Researcher: A lone phenylalanine sits on a strand at this site, beside a helix bearing hydrophobic side chains and lysines. The target is 60S ribosomal protein L23a, or part of it: MKMIEDKNTLVFIVDVKANKHQIKQAVKKLYDIDVAKVNTLIRPDGEKKVYVCLAPDSDALDVADKIGII

The starting minibinder has 94 residues: SGRMERVLRRLLRRATSDIERFIAMVLISEVRSGRRSEREIVRNLIRLGTRVAFRSRDIGRIILRIIITLRREAGEVFDRELDRELRRLERLAA

Structure prediction before any mutation:
């Protein structure tokens, strides 16, 4: 997982079968944060790259610290 | 080693909750990336579970289940310090 500080966004690679709603709900529940939107990109290798943009009242840097950047 | 990845892929296949599925997918990506040792990945997961258990025992239990499976099936990653942290999480999520 990585963070894009200037866009308040967390990035991870997940299974192609994962859907945006599942990811949004999991992140919201796991970290108790508001997710503004989730964008996805299907990689040629069949994995999904996921961009989780946080709401303005949440800071991606603080969330990354809580996750321990697993 | 490839054992932790194999265990995580089985967990992903058998996952019953969105949180379990999400964590398994992220952990597989972390193991494959090589940015962190498997020990560090497990330590971070235990610490995440501990923080979450204070807020939600149910979510803490989901995370704990993943860690217990890893301890049982890829236990070579666990040392005495990690086992102490795991026991603390077990008490919190009891």
């Amino acid at each position: 997982m990585k963070m894009i500080e200037d866009k308040n966004t967390l990035v991870f690679i997940v299974d192609v079968k994962a859907n945006k709603h599942q990811i949004k709900q999991a992140v919201k529940k796991l970290y108790d944060i508001d997710v503004a939107k989730v964008n996805t990109l299907i990689r040629p290798d069949g994995e999904k790259k996921v961009y989780v943009c946080l709401a303005p009242d949440s800071d991606a840097l603080d969330v990354a610290d809580k996750i321990g950047i697993i | 080693s490839g054992r932790m990845e194999r265990v995580l892929r089985r967990l992903l296949r058998r996952a019953t909750s969105d949180i379990e599925r999400f964590i398994a997918m992220v952990l597989i990506s972390e193991v494959r990336s090589g940015r962190r040792s498997e020990r560090e990945i497990v330590r971070n997961l235990i610490r995440l579970g501990t923080r979450v258990a204070f807020r939600s025992r149910d979510i803490g239990r989901i995370i704990l289940r993943i860690i217990i499976t890893l301890r049982r099936e890829a236990g070579e990653v666990f040392d005495r310090e990690l086992d102490r942290e795991l026991r603390r999480l077990e008490r919190l999520a009891a």

Modeller: Its second and third helices make most of the contacts, with the second lying across that phenylalanine, target F12. All structures and outcomes here come from computation, not experiment.

Researcher: Take binder mutations V26->E/I59->T. V26, in the second helix, touches target F12, and I59, in the fourth, touches target K29.

Modeller: This ranks higher and becomes the working design. E26 keeps F12, reaches target I70 and hydrogen-bonds to target I13's backbone, while T59 only grazes target L30. Glutamate may suit a strand edge by combining a greasy stem with a polar tip, though either mutation could be responsible.

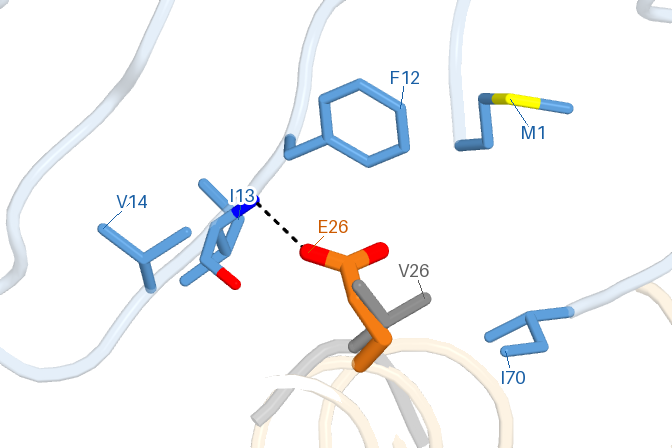
Binder V26->E near target F12, I13 and I70, with the old side chain gray, the new one orange and target residues blue. The close-ups each come from a single predicted structure, whose polar contacts are dashed; the discussion ignores those that don't recur across predictions.

Researcher: And E26->V/A93->L? E26 has those contacts, while A93, in the last helix, has no lasting ones.

Modeller: The mutant ranks far lower. V26 retains only F12, and L93 stays off the target. Losing glutamate's reach and hydrogen bond is the likelier cause, though it is not isolated.

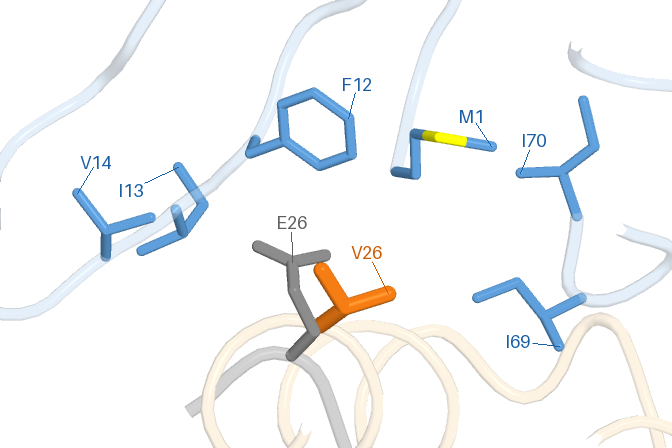
Binder E26->V near target F12, I13 and I70.

Researcher: What about F22->H? That second-helix ring nestles among target F12, V14, A26, V27 and L30.

Modeller: It ranks far lower. H22 gains a hydrogen bond to target Y31 but loses V14 and V27. A smaller, polar ring probably fills this hydrophobic pocket poorly.

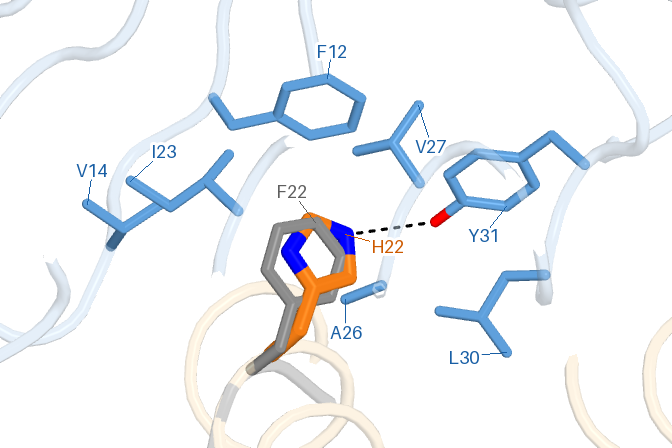
Binder F22->H among target F12, V14, A26, V27, L30 and Y31.

Researcher: D18, early in that helix, rests against target Q22. How does D18->E fare?

Modeller: The rank is about level, so D18 stays. E18 meets the same glutamine, and the extra length seems to add nothing.

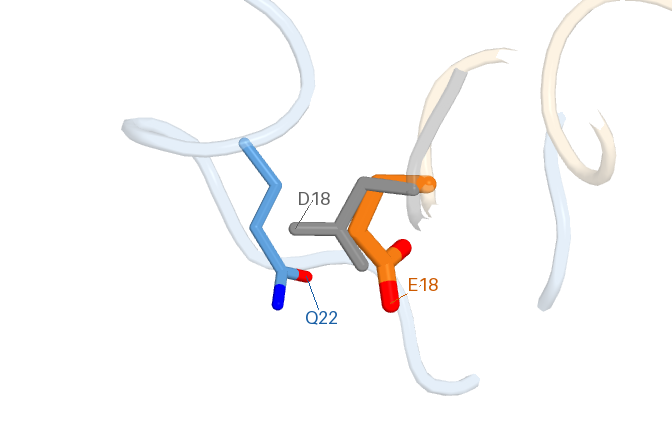
Binder D18->E beside target Q22.

Researcher: E30, further along, hydrogen-bonds to target M1's backbone and touches I70. What does E30->R do?

Modeller: It leaves the rank much the same and is not kept. R30 bonds to I70's backbone instead. Tolerance of a reversed charge suggests that the acid is dispensable.

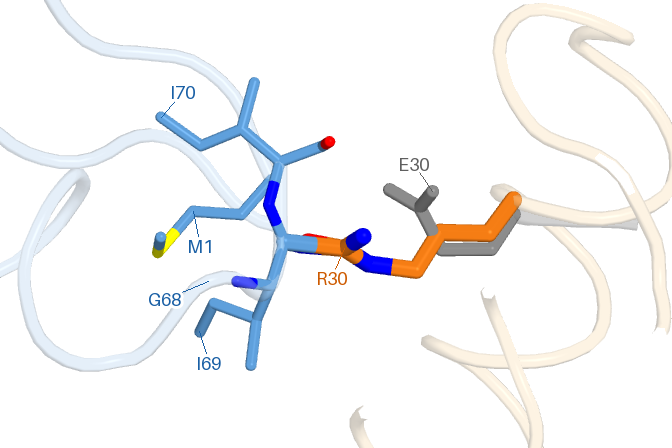
Binder E30->R near target M1 and I70.

Researcher: Consider E26->V/E30->Q, replacing the glutamates bonded to the backbones of target I13 and M1.

Modeller: Together they rank far lower. V26 again holds only F12, and Q30 just brushes M1. Since position 30 tolerates arginine, suspicion falls mainly on the valine.

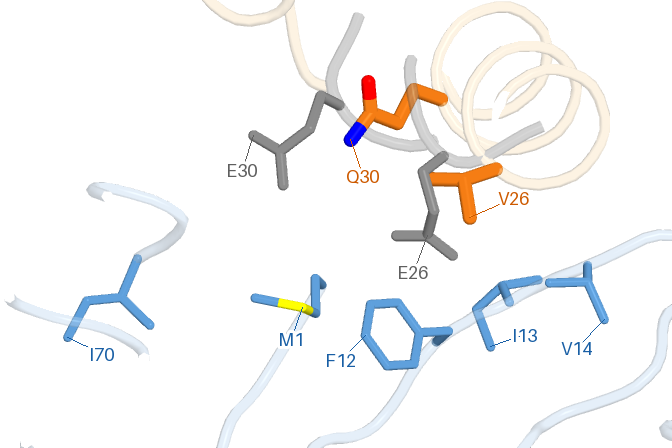
Binder E26->V/E30->Q near target M1, F12, I13 and I70.

Researcher: In the third helix, L48 contacts target L30, Y31 and I69. What happens with L48->Y?

Modeller: The rank drops far lower, and the binder has no reliable predicted placement. Tyrosine may be too bulky here, but there are no trustworthy contacts to confirm that.

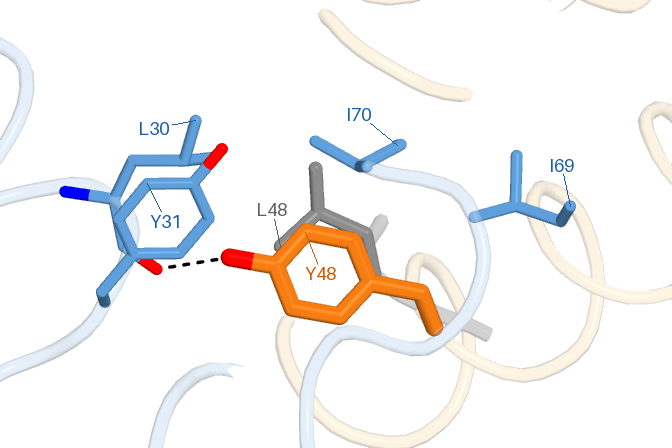
Binder L48->Y near target L30, Y31 and I69.

Researcher: How about F22->H/R36->V? F22 fills the pocket, and R36, in a loop, skims target G68 and I70.

Modeller: This pair ranks far lower, with the binding arrangement uncertain. Histidine is already costly alone, so the valine's share is unknown.

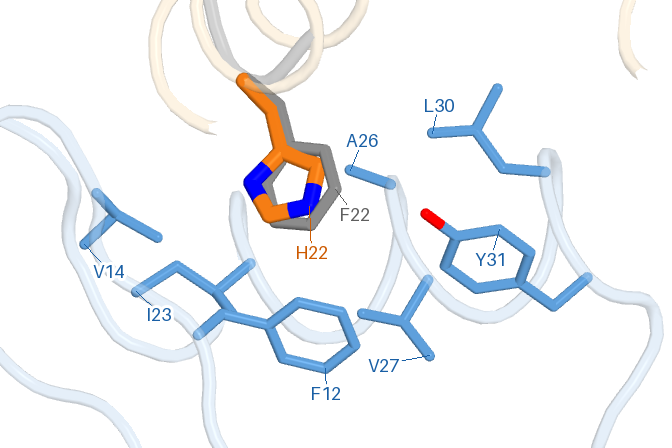
Binder F22->H, overlaid on the working design's pose, near target F12, V14, L30 and Y31.

Researcher: V52, in the third helix, leans on target L30. What of V52->T?

Modeller: Far lower in rank. T52 scarcely reaches L30. The shapes are similar, so putting a hydroxyl in place of a methyl beside that leucine is the probable cost.

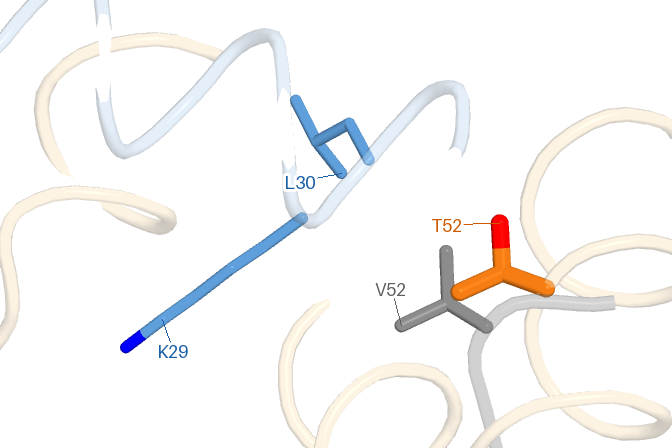
Binder V52->T near target K29 and L30.

Researcher: And D18->E/L48->V, where D18 meets target Q22 and L48 meets L30, Y31 and I69?

Modeller: That ranks lower. E18 keeps Q22, but V48 retains only a faint touch on L30. D18->E is neutral alone, so valine is probably too short to span this patch.

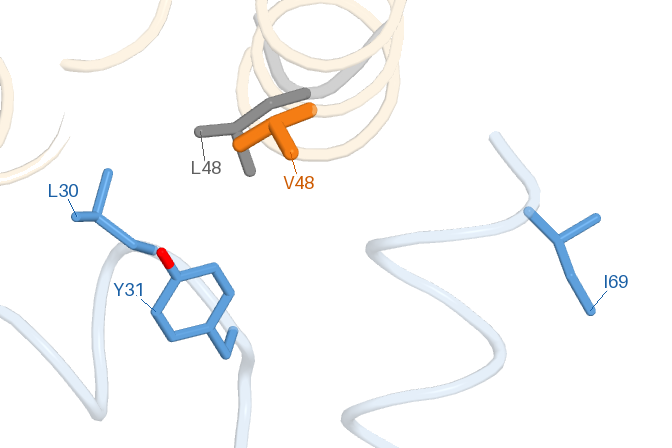
Binder L48->V near target L30, Y31 and I69.

Researcher: E30->G removes the side chain that meets target M1 and I70. Where does it land?

Modeller: It ranks higher and is carried forward. G30 makes no persistent target contact, and glycine usually weakens helices, so the contacts do not explain the gain.

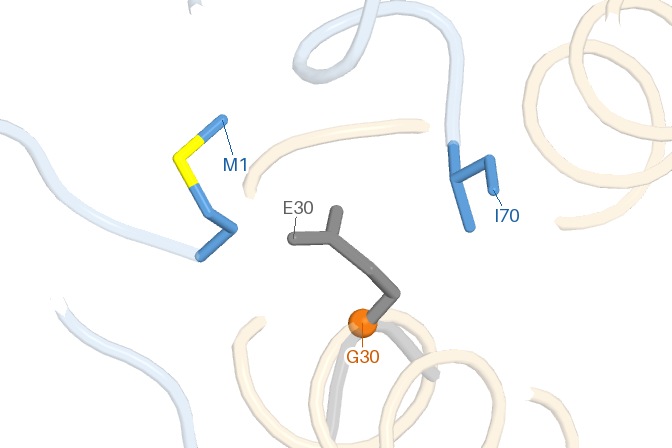
Binder E30->G near target M1 and I70.

Researcher: What about D18->S/S56->D? D18 touches target Q22, and S56, in a loop, has no regular partner.

Modeller: The mutant ranks higher, and both mutations join the working design. S18 keeps Q22, while D56 forms a salt bridge with target K29. That charge pairing plausibly helps, though serine may contribute. Binder E26 loses its bond to I13, so that particular bond appears dispensable.

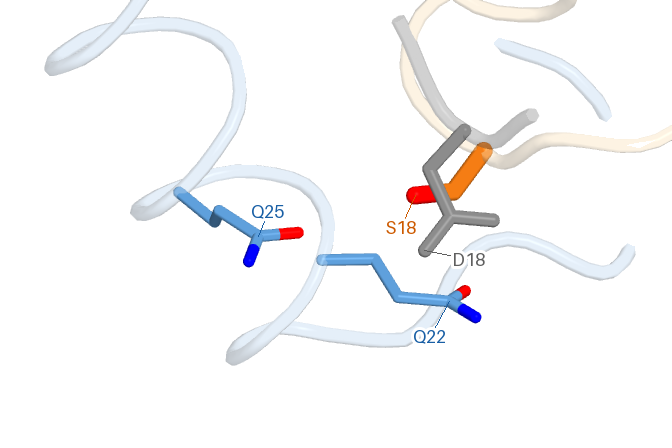
Binder D18->S near target Q22 and Q25.

Researcher: Consider L12->I/E26->A. L12, in the first helix, is off the interface. E26 now bonds to target M1's backbone and touches M1 and F12.

Modeller: These rank far lower. Binder I12 grazes target D15, and A26 gives up M1 and F12 for faint contact with I69 and I70. As with valine, a short nonpolar residue seems inadequate at 26, though L12->I could also matter.

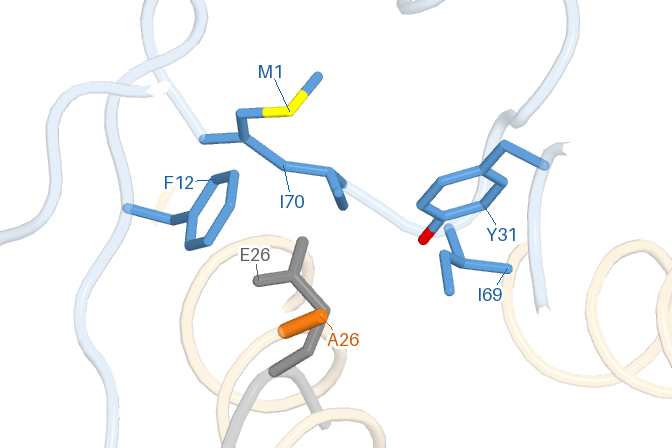
Binder E26->A near target M1, F12, I69 and I70.

Researcher: And V52->M, lengthening the side chain against target L30?

Modeller: It ranks lower. M52 touches both L30 and K29, but binder R36 and N44 stop packing against target I69, and binder I63 leaves L30. The extra bulk may shift the binder out of its fit.

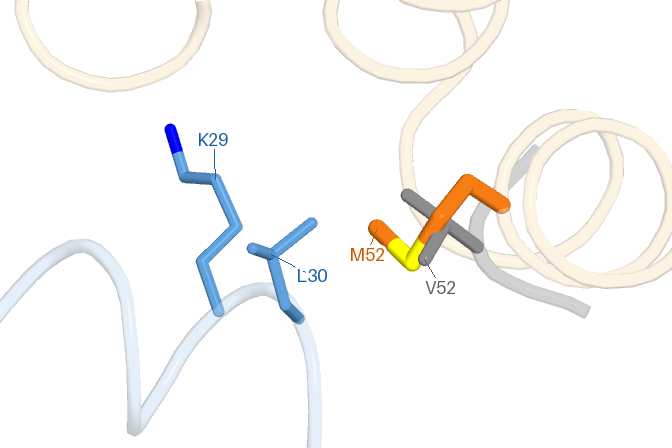
Binder V52->M near target K29 and L30.

Researcher: What does F22->W/L48->Y give? F22 occupies the pocket, and L48 now touches target Y31.

Modeller: A far lower rank. W22 adds target I23 and Y31, hydrogen-bonding to the latter. Y48 bonds to L30's backbone and touches L30, Y31 and I69. However, binder R36 loses G68 and I69, and V52 loses L30. Crowding is plausible, but L48->Y is costly alone, so tryptophan cannot be judged separately.

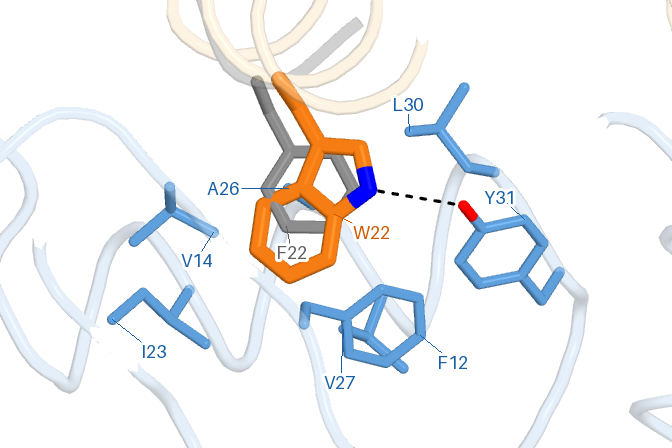
Binder F22->W among target F12, V14, I23, A26, V27, L30 and Y31.

Researcher: E40, in the third helix, has no consistent target contact. How does E40->Q compare?

Modeller: The rank is essentially unchanged, and E40 stays. Q40 also remains clear of the target, which probably explains the indifference.

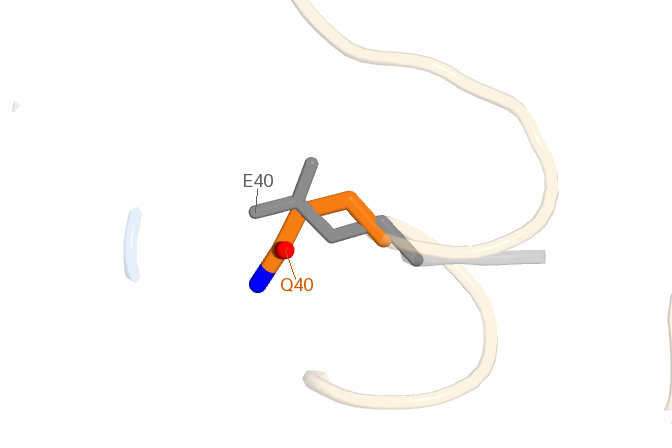
Binder E40->Q, with no target residue close enough to draw.

Researcher: Which design is best overall?

Modeller: The one carrying D18->S/V26->E/E30->G/S56->D/I59->T, which ranks far higher than the start and has a confidently predicted interface: SGRMERVLRRLLRRATSSIERFIAMELISGVRSGRRSEREIVRNLIRLGTRVAFRDRDTGRIILRIIITLRREAGEVFDRELDRELRRLERLAA

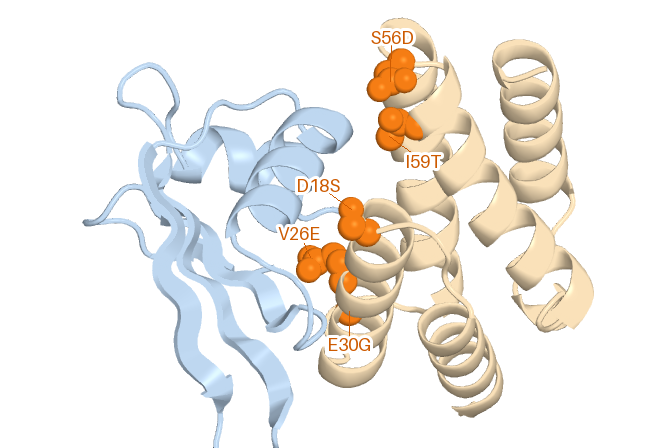
The final complex, with the target pale blue, the binder pale orange and side chains that differ from the start as orange spheres.

Researcher: So what does this target want from a binder?

Modeller: The predictions favor a closely fitted hydrophobic core: phenylalanine at binder 22 in the pocket between target F12 and L30, leucine at 48 against target Y31, and valine at 52 against L30. Binder I19, I23 and M25 extend that surface, though their roles are untested.

Around it, they favor glutamate at 26, lying against F12 and reaching a backbone partner, and probably an acid at 56 facing target K29. Binder R36, N44 and R55 add further hydrogen bonds to target backbone. Positions 18 and 40 tolerate the polar replacements tried, and glycine ranks best at 30.

They disfavor polar replacements at 22 or 52, a larger residue at 48 or 52, and probably a shorter one at 26 or 48. Extra contacts from one side chain can still come with a lower rank, especially when its neighbors lose theirs.